# Reshaping a nanobody against a Panacibacter Hpt domain protein

The target, an Hpt domain-containing protein from Panacibacter: MTPDAQLYNLGQLKEIDDNEDFILQVITIFLETVPSNAEALVKACAEKDWEQVYFFAHKIKANVTLLSMDMITEDVKFVEQSAKNRININMIADKVNFIDGIIKNAAGQMKKDFDFK

The starting binder, a 115-residue nanobody: QVQLQESGGGLVQAGGSLRLSCAVSGITSPILLTYWYRQAPGKQRELVAIILINGDTKYADSAKGRFTISRDNTKNTVYLQMDNLKPEDTAVYYCNAFIDSEKYWGQGTQVTVSS

Here is the predicted structure of the unmutated complex.
């Protein structure tokens, strides 16, 4: 068992609706979209395509916020705003790589927690 | 005050269509997500469809291919287009929204599908 902290939590979702199917569908949206959006974010950053960096950070922000992924929430907002305004560009790459890593690990936790095969 | 008003339910023959509306009023913050669930007498409520603020959608298996959730941001209204309706779709349909850390729901709209 890894010693890693839980990278997401269901508190906000359960306040919205504690129905198991609702929770599962939100997790499924994450698993179907967020890892690939994070890969696209990394690629856009490597290509210095700041419009696409903004686009993918914006898409990821919704899911990260909904699942209370506090470890990366501020980094996602920073990347989104920095790409939109073309400021702090030199700080984006490290944050994007960190975001991608956390999302990958969180997806792994979700697959295990919800018994995805 | 934030209010959700569902409309568009009614009686329809099997194979027919209905379009449900969920109009949200009184908001000063963006809607983080909106979803429809339904409940038939004697059954547990069932999630039908979700739409997130970023436009991503997800459908229950029972709704895939027949139902479409969409949003008109200019009217703060979410729609559920229901095609090829079946008697087993008969239920009260509820719209739910999560806005600024608060949950809101409407009173429901009855959908009845006759065979």
């Amino acid at each position: 068992m890894t010693p890693d902290a839980q990278l997401y939590n269901l508190g906000q979702l359960k306040e919205i609706d504690d129905n198991e199917d609702f929770i599962l569908q939100v997790i499924t949206i994450f698993l179907e979209t967020v890892p690939s959006n994070a890969e696209a974010l990394v690629k856009a950053c490597a290509e210095k395509d700041w419009e696409q960096v903004y686009f993918f950070a914006h898409k990821i922000k919704a899911n990260v916020t909904l699942l209370s992924m506090d470890m990366i929430t501020e980094d996602v907002k920073f990347v989104e705003q920095s790409a939109k305004n073309r400021i702090n560009i030199n700080m984006i790459a490290d944050k994007v790589n960190f975001i991608d890593g956390i999302i990958k690990n969180a997806a792994g936790q979700m697959k295990k927690d919800f018994d995805f095969k | 005050q934030v209010q959700l008003q569902e409309s568009g339910g009614g009686l329809v023959q099997a194979g027919g269509s209905l379009r449900l509306s969920c109009a949200v009023s009184g908001i000063t913050s963006p809607i983080l997500l909106t979803y429809w669930y339904r409940q038939a007498p004697g059954k547990q409520r069932e999630l039908v469809a979700i739409i997130l603020i970023n436009g991503d959608t997800k459908y229950a298996d029972s709704a895939k291919g027949r139902f479409t959730i969409s949003r008109d941001n200019t009217k703060n209204t979410v729609y559920l287009q229901m095609d090829n309706l079946k008697p087993e779709d008969t239920a009260v349909y509820y719209c739910n929204a999560f806005i600024d850390s608060e949950k809101y729901w409407g009173q429901g709209t009855q959908v009845t599908v006759s065979s």

Every structure and binding effect described here is a computed prediction, not a measurement. Residues are numbered sequentially along each chain, without an antibody numbering scheme.

The site was largely helical, with a hydrophobic patch formed by target I16, F22, I29 and L66. The binder covered it with L32, L33 and Y35 from CDR1, I50 and L52 from CDR2, and F98 from CDR3. Around the patch, binder Y35 hydrogen-bonded to target D17, while binder D56 and K58 formed salt bridges with target K59 and E32, respectively.

Each step was made on the running best and compared with it. Replacements were carried forward only where stated.

## Step 1: Y35V/D56L/Y59F

Y35V/D56L/Y59F was predicted to impair binding severely, and no reliable pose emerged. Valine could not offer the hydrogen bond of binder Y35 to target D17, nor leucine the salt bridge of binder D56 to target K59. Those losses seem likelier causes than the change at binder Y59, which only grazed target Q25.

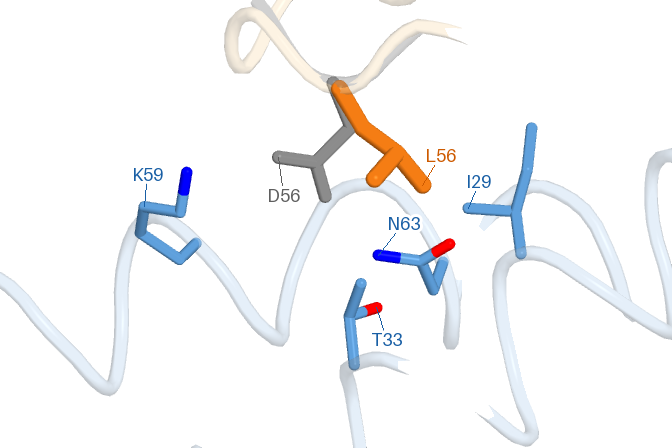
D56L, laid onto the earlier pose near target I29, T33, K59 and N63, with the old side chain gray, the new one orange and target residues blue. Throughout, dashed lines are the polar contacts of just the one model drawn; only those that persist from model to model count as bonds in the text.

## Step 2: L33M/N54Q/D56E

The predicted effect of L33M/N54Q/D56E was very damaging. Binder L33 had rested against target F22 and L66, while binder N54 and D56 engaged the backbone and charge of target K59. Each replacement kept similar chemistry but added length, possibly too much for this spacing. Without a dependable pose, the cause stayed open.

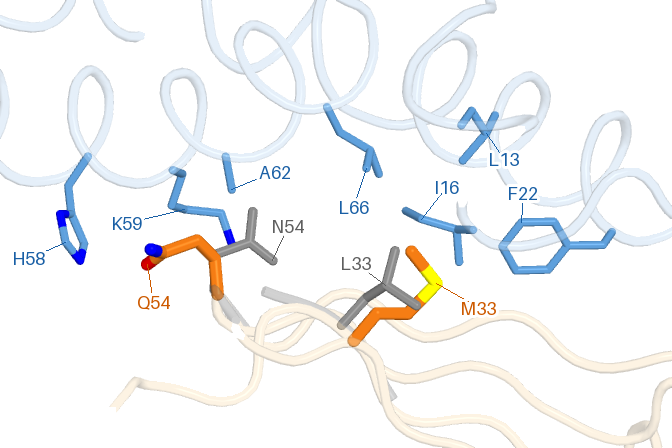
L33M and N54Q near target F22, K59, A62 and L66.

## Step 3: L52I

L52I, in CDR2, was predicted to improve binding. Leucine had packed against target I29; isoleucine kept that contact and also reached L66, while binder N54 gained a hydrogen bond to target N63. Branching closer to the backbone apparently suited this hydrophobic surface. The variant became the running best.

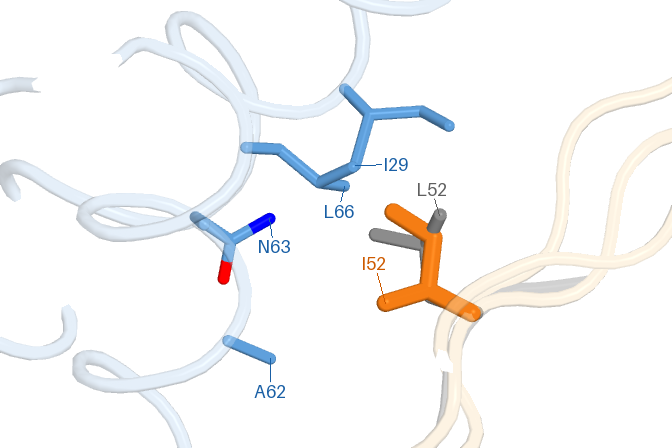
L52I among target I29, A62, N63 and L66.

## Step 4: I50L

I50L was predicted to be highly damaging, and the complex could not be modelled with confidence. Binder I50, also in CDR2, had sat against target F22. Since leucine and isoleucine have nearly the same size and hydrophobicity, this position probably depended on side-chain shape.

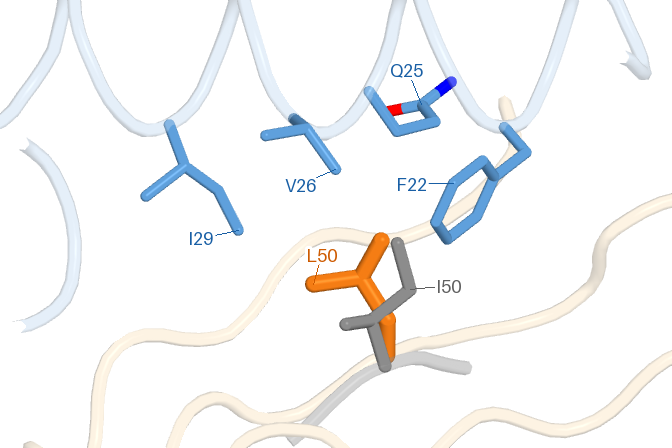
I50L beside target F22, Q25, V26 and I29.

## Step 5: L32W/I50L/K58L

With L32W/I50L/K58L, predicted binding was greatly impaired and the pose was uncertain. Tryptophan added bulk where binder L32 had met target L66, and leucine removed the charge that paired binder K58 with target E32. I50L had already fared badly alone, so little could be learned about its companions.

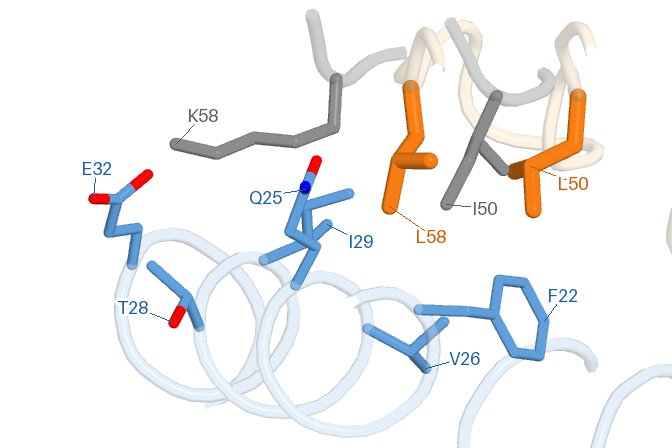
K58L and I50L near target F22, Q25, I29 and E32.

## Step 6: D56S/S101R/K103A

D56S/S101R/K103A was predicted to impair binding sharply, leaving no trustworthy pose. Serine could not sustain the salt bridge of binder D56 to target K59. In CDR3, alanine removed a side chain that had hydrogen-bonded to the backbone of target I16, while S101 had made no consistent contact. The contributions could not be separated.

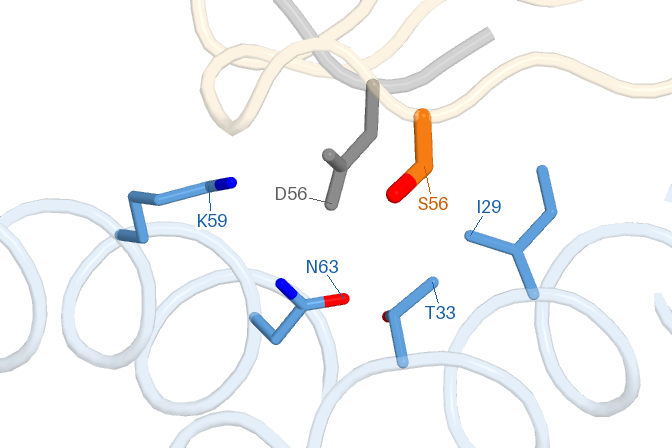
D56S near target I29, T33, K59 and N63.

## Step 7: L33F/Y35I/I52R

L33F/Y35I/I52R was predicted to be severely damaging. No convincing pose was found, but all three binder positions had faced the hydrophobic patch. Phenylalanine may have crowded target F22 and L66, isoleucine lacked the hydroxyl for target D17, and arginine brought a charge to the spot between target I29 and L66.

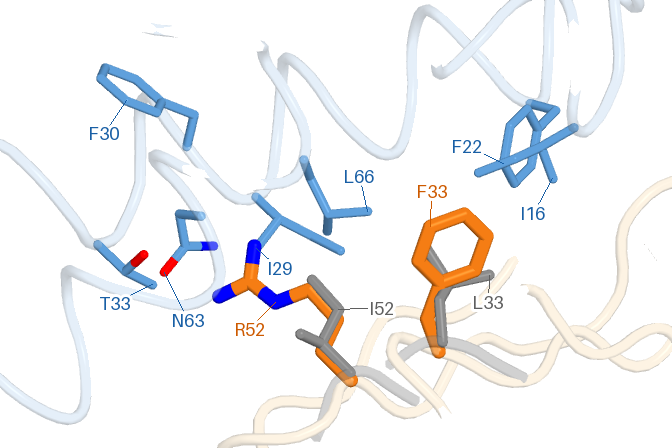
I52R and L33F, laid onto the earlier pose near target F22, I29 and L66.

## Step 8: I50A

I50A was predicted to impair binding heavily, with no reliable placement of the binder. Alanine was probably too short to pack against target F22. Together with I50L, this suggested that the position needed both the volume and the shape of isoleucine.

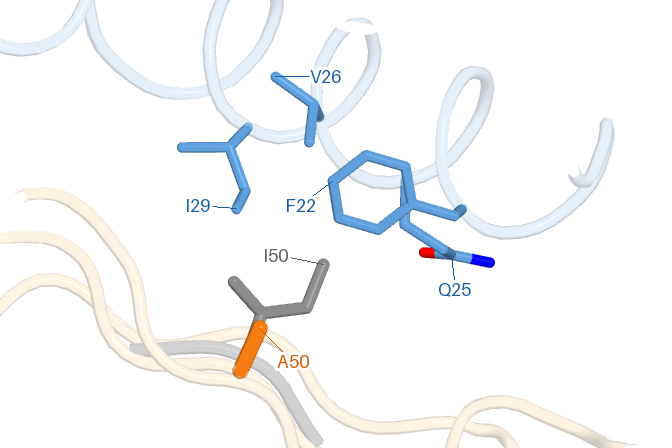
I50A, laid onto the earlier pose beside target F22, Q25, V26 and I29.

## Step 9: T57S/K58N/F98W

T57S/K58N/F98W was predicted to improve binding greatly and became the running best. In CDR3, tryptophan kept phenylalanine's packing on target Q12 and I16, extended it to E15, and hydrogen-bonded to Q12, as its ring NH allows. Binder N58 stayed against target Q25 and I29 but gave up T28 and the E32 salt bridge. Binder position 57 only brushed target I29, before and after.

Elsewhere, binder I50 reached target Q25, and binder D56 gained packing and a hydrogen bond with target T33. This step alone could not divide the credit.

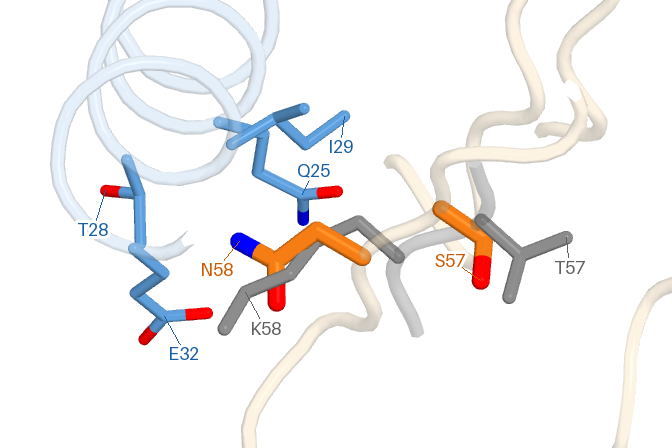
K58N and T57S near target Q25, T28, I29 and E32.

## Step 10: I50N/S57Y/N58L

The prediction for I50N/S57Y/N58L was strongly damaging, and no pose was dependable. Asparagine put a polar amide where binder I50 had packed against target F22 and Q25, a plausible cause given that position's sensitivity. The bulky binder Y57 and the loss of the amide at 58, beside target Q25, may have contributed.

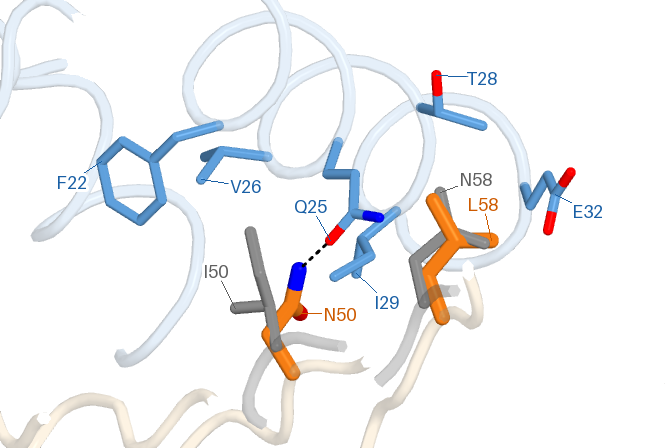
N58L and I50N near target F22, Q25, T28 and I29.

## Step 11: L32N/L33M/I50F

L32N/L33M/I50F was predicted to impair binding greatly. Binder N32 lost leucine's contact with target L66, whereas M33 still met F22 and L66. Binder F50 spread onto target V26 and I29, and K103 gained a hydrogen bond to the target's E15 backbone. However, binder Y35 lost its hold on target D17 and F22, perhaps displaced by the new ring. Wider contact at one position can come at another's expense.

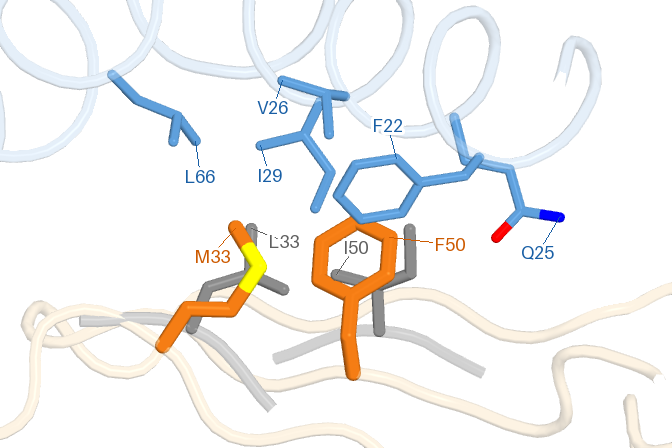
I50F and L33M against target F22, Q25, V26, I29 and L66.

## Step 12: N54Y/W98Y/S101Y

N54Y/W98Y/S101Y was predicted to be very damaging. Binder Y54 engaged target H58 but gave up asparagine's hydrogen bonds to N63 and the K59 backbone. Binder Y98 kept the hydrogen bond to target Q12 while losing E15, and Y101 merely skimmed Q12. Binder L32 gained packing on target A62, and Y35 lost its packing on D17.

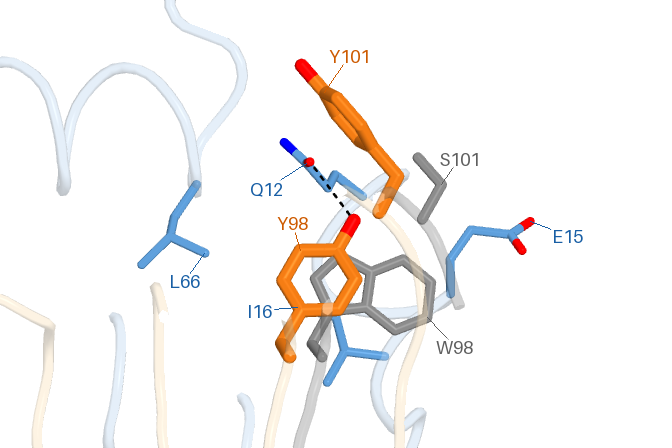
W98Y and S101Y near target Q12, E15, I16 and L66.

## Step 13: D56Y

D56Y alone was predicted to impair binding severely. Aspartate had contacted target I29, hydrogen-bonded to T33 and paired with K59. The variant adopted a different pose, with tyrosine against target D21, F22 and Q25. A small acidic side chain probably helped fix the binder's orientation, consistent with the poor showing of every variant changed here.

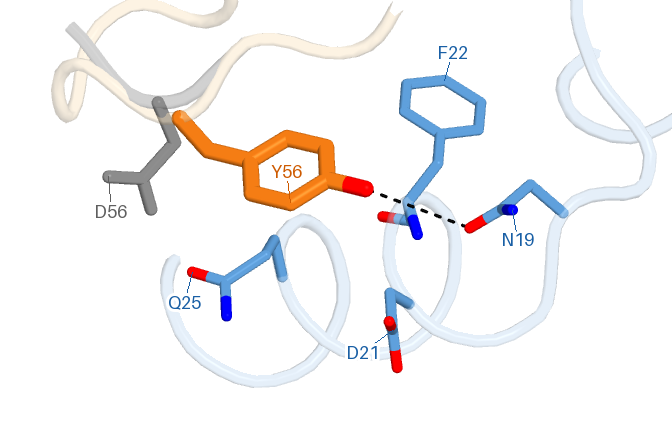
D56Y near target N19, D21, F22 and Q25, with the old binder laid onto the new pose.

## Step 14: I53A/N54G/W98Y

I53A/N54G/W98Y was predicted to be tolerated, leaving binding about the same, and was not carried forward. Binder G54 lost asparagine's side-chain contacts but hydrogen-bonded to target K59 through its own backbone. Binder A53 made only glancing contact, and Y98 again bonded to target Q12 while missing E15. New packing by binder L32 and I52 on target A62, and by I50 on I29, may have compensated.

Because W98Y appeared here too, the damage in step 12 more likely involved N54Y or S101Y.

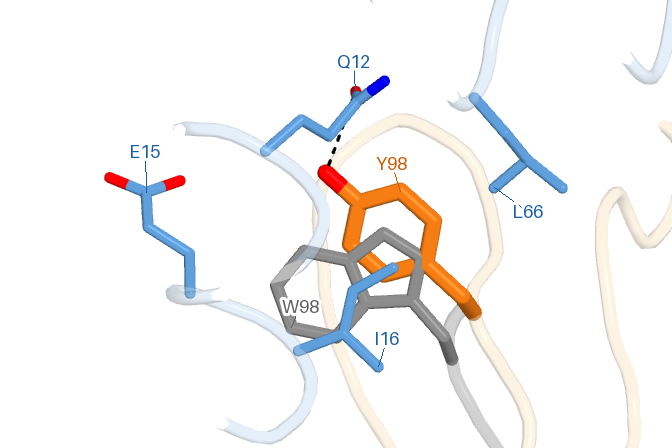
W98Y near target Q12, E15, I16 and L66.

## Step 15: I53S/S57N/Y59F

I53S/S57N/Y59F was predicted to be advantageous and became the running best. These CDR2 positions only grazed target A62, I29 and Q25, respectively, both before and after, so their own contacts did not explain the gain. Binder L32 newly packed against target A62 and I50 against I29, suggesting an indirect adjustment of the fit.

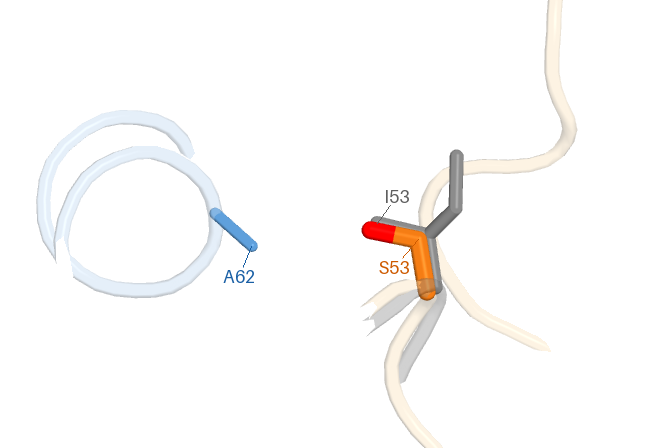
I53S beside target A62.

## Step 16: L33D

L33D was predicted to impair binding drastically, and no credible pose remained. Binder L33 had lain against target F22 and L66. Burying a carboxylate between those nonpolar side chains would cost its hydration without supplying a partner, the likely reason for the result.

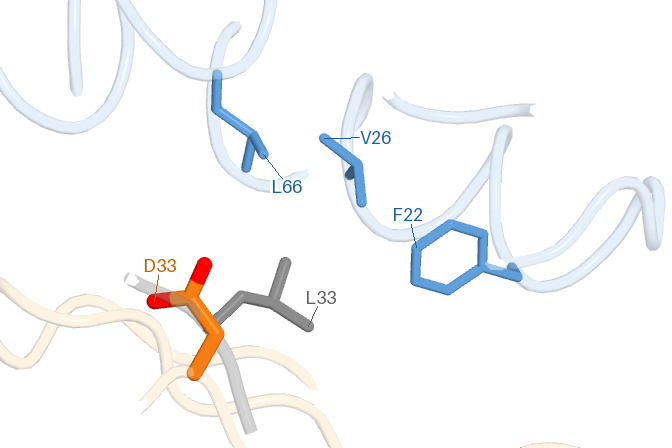
L33D near target F22, V26 and L66.

## Step 17: N54G/N58K/W98F

N54G/N58K/W98F was predicted to impair binding. Binder K58 restored the salt bridge to target E32 and packing on T28, but lost the hydrogen bond that N58 was by then making to Q25. Binder F98 gave up target E15 and the Q12 hydrogen bond, and G54 kept only a backbone hydrogen bond to target K59. The recovered salt bridge evidently did not offset the losses.

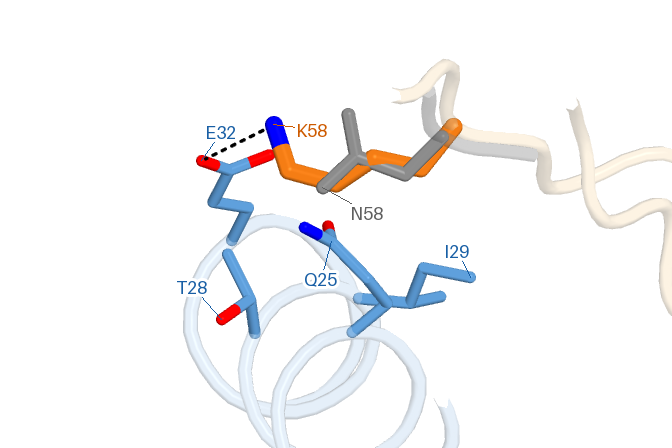
N58K near target Q25, T28, I29 and E32.

## Step 18: S53F/N58K/W98F

S53F/N58K/W98F was predicted to be strongly damaging. Binder K58 again paired with target E32, and F98 lost the same contacts as before. Binder F53 packed against target H58, while binder I50 lost target I29 and binder D56 lost a hydrogen bond to target N63. The larger drop than in step 17 hinted that bulk at 53 disturbed CDR2, although the variants also differed at 54.

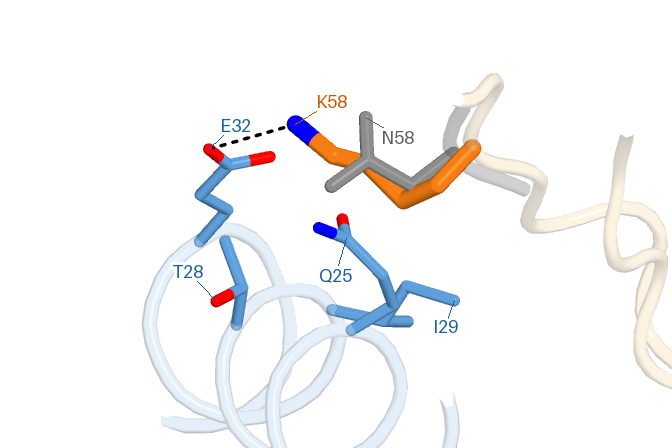
N58K with target Q25, T28, I29 and E32.

## Step 19: W98F

On its own, W98F was predicted to impair binding. Phenylalanine still packed against target Q12 and I16 but lost E15 and the hydrogen bond to Q12, and binder I50 lost target I29. This isolated a benefit of tryptophan, probably from its broader ring and hydrogen-bond donor, and suggested that it had contributed in step 9.

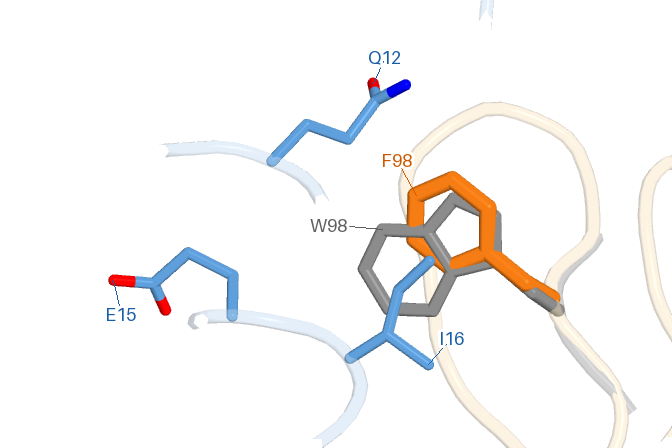
W98F beside target Q12, E15 and I16.

## The final design

The best design overall came from step 15 and carried L52I/I53S/T57N/K58N/Y59F/F98W relative to the start. Its predicted binding was greatly improved, and its interface was modelled with confidence.

Its sequence: QVQLQESGGGLVQAGGSLRLSCAVSGITSPILLTYWYRQAPGKQRELVAIIISNGDNNFADSAKGRFTISRDNTKNTVYLQMDNLKPEDTAVYYCNAWIDSEKYWGQGTQVTVSS

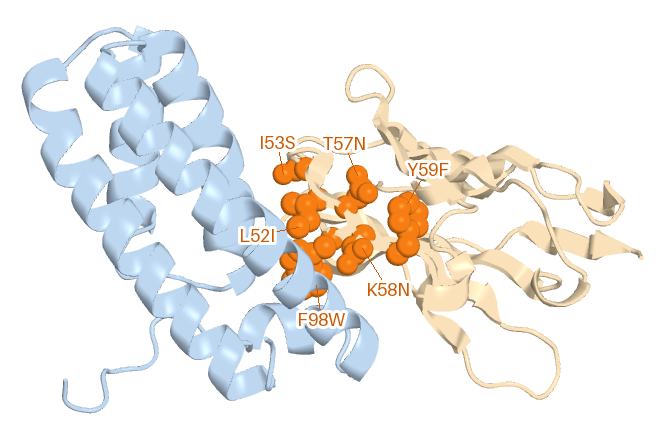
The final complex, with the target pale blue, the binder pale orange and side chains that differ from the start as orange spheres.

## What this target wants from a binder

The predictions favored a closely fitted aliphatic center: binder L32 and L33 against target L66 and its neighbors, I50 against F22, Q25 and I29, and I52 between I29 and L66. Isoleucine was preferred over leucine at both 50 and 52.

Around that center they favored hydrogen-bonding side chains. Binder D56 paired with target K59 and bonded to T33 and N63, while binder W98 covered target Q12, E15 and I16. Tyrosine, which also bonded to Q12, was tolerated at 98 in one combination. Binder Y35 held target D17, N54 reached K59 and N63, and N58 bonded to Q25, though none of these was tested alone. Framework R45 and L47, never varied, met target D17 and the D21/Q25 surface, respectively, and binder K103 bonded to the target's I16 backbone.

The clearest things to avoid were changes of size or shape at binder position 50, an acidic residue at 33, tyrosine at 56 and phenylalanine at 98. Aromatics at 53 or 54 were suspect, on evidence from combined replacements only. The favored designs did without the salt bridge to target E32 and kept the central packing intact.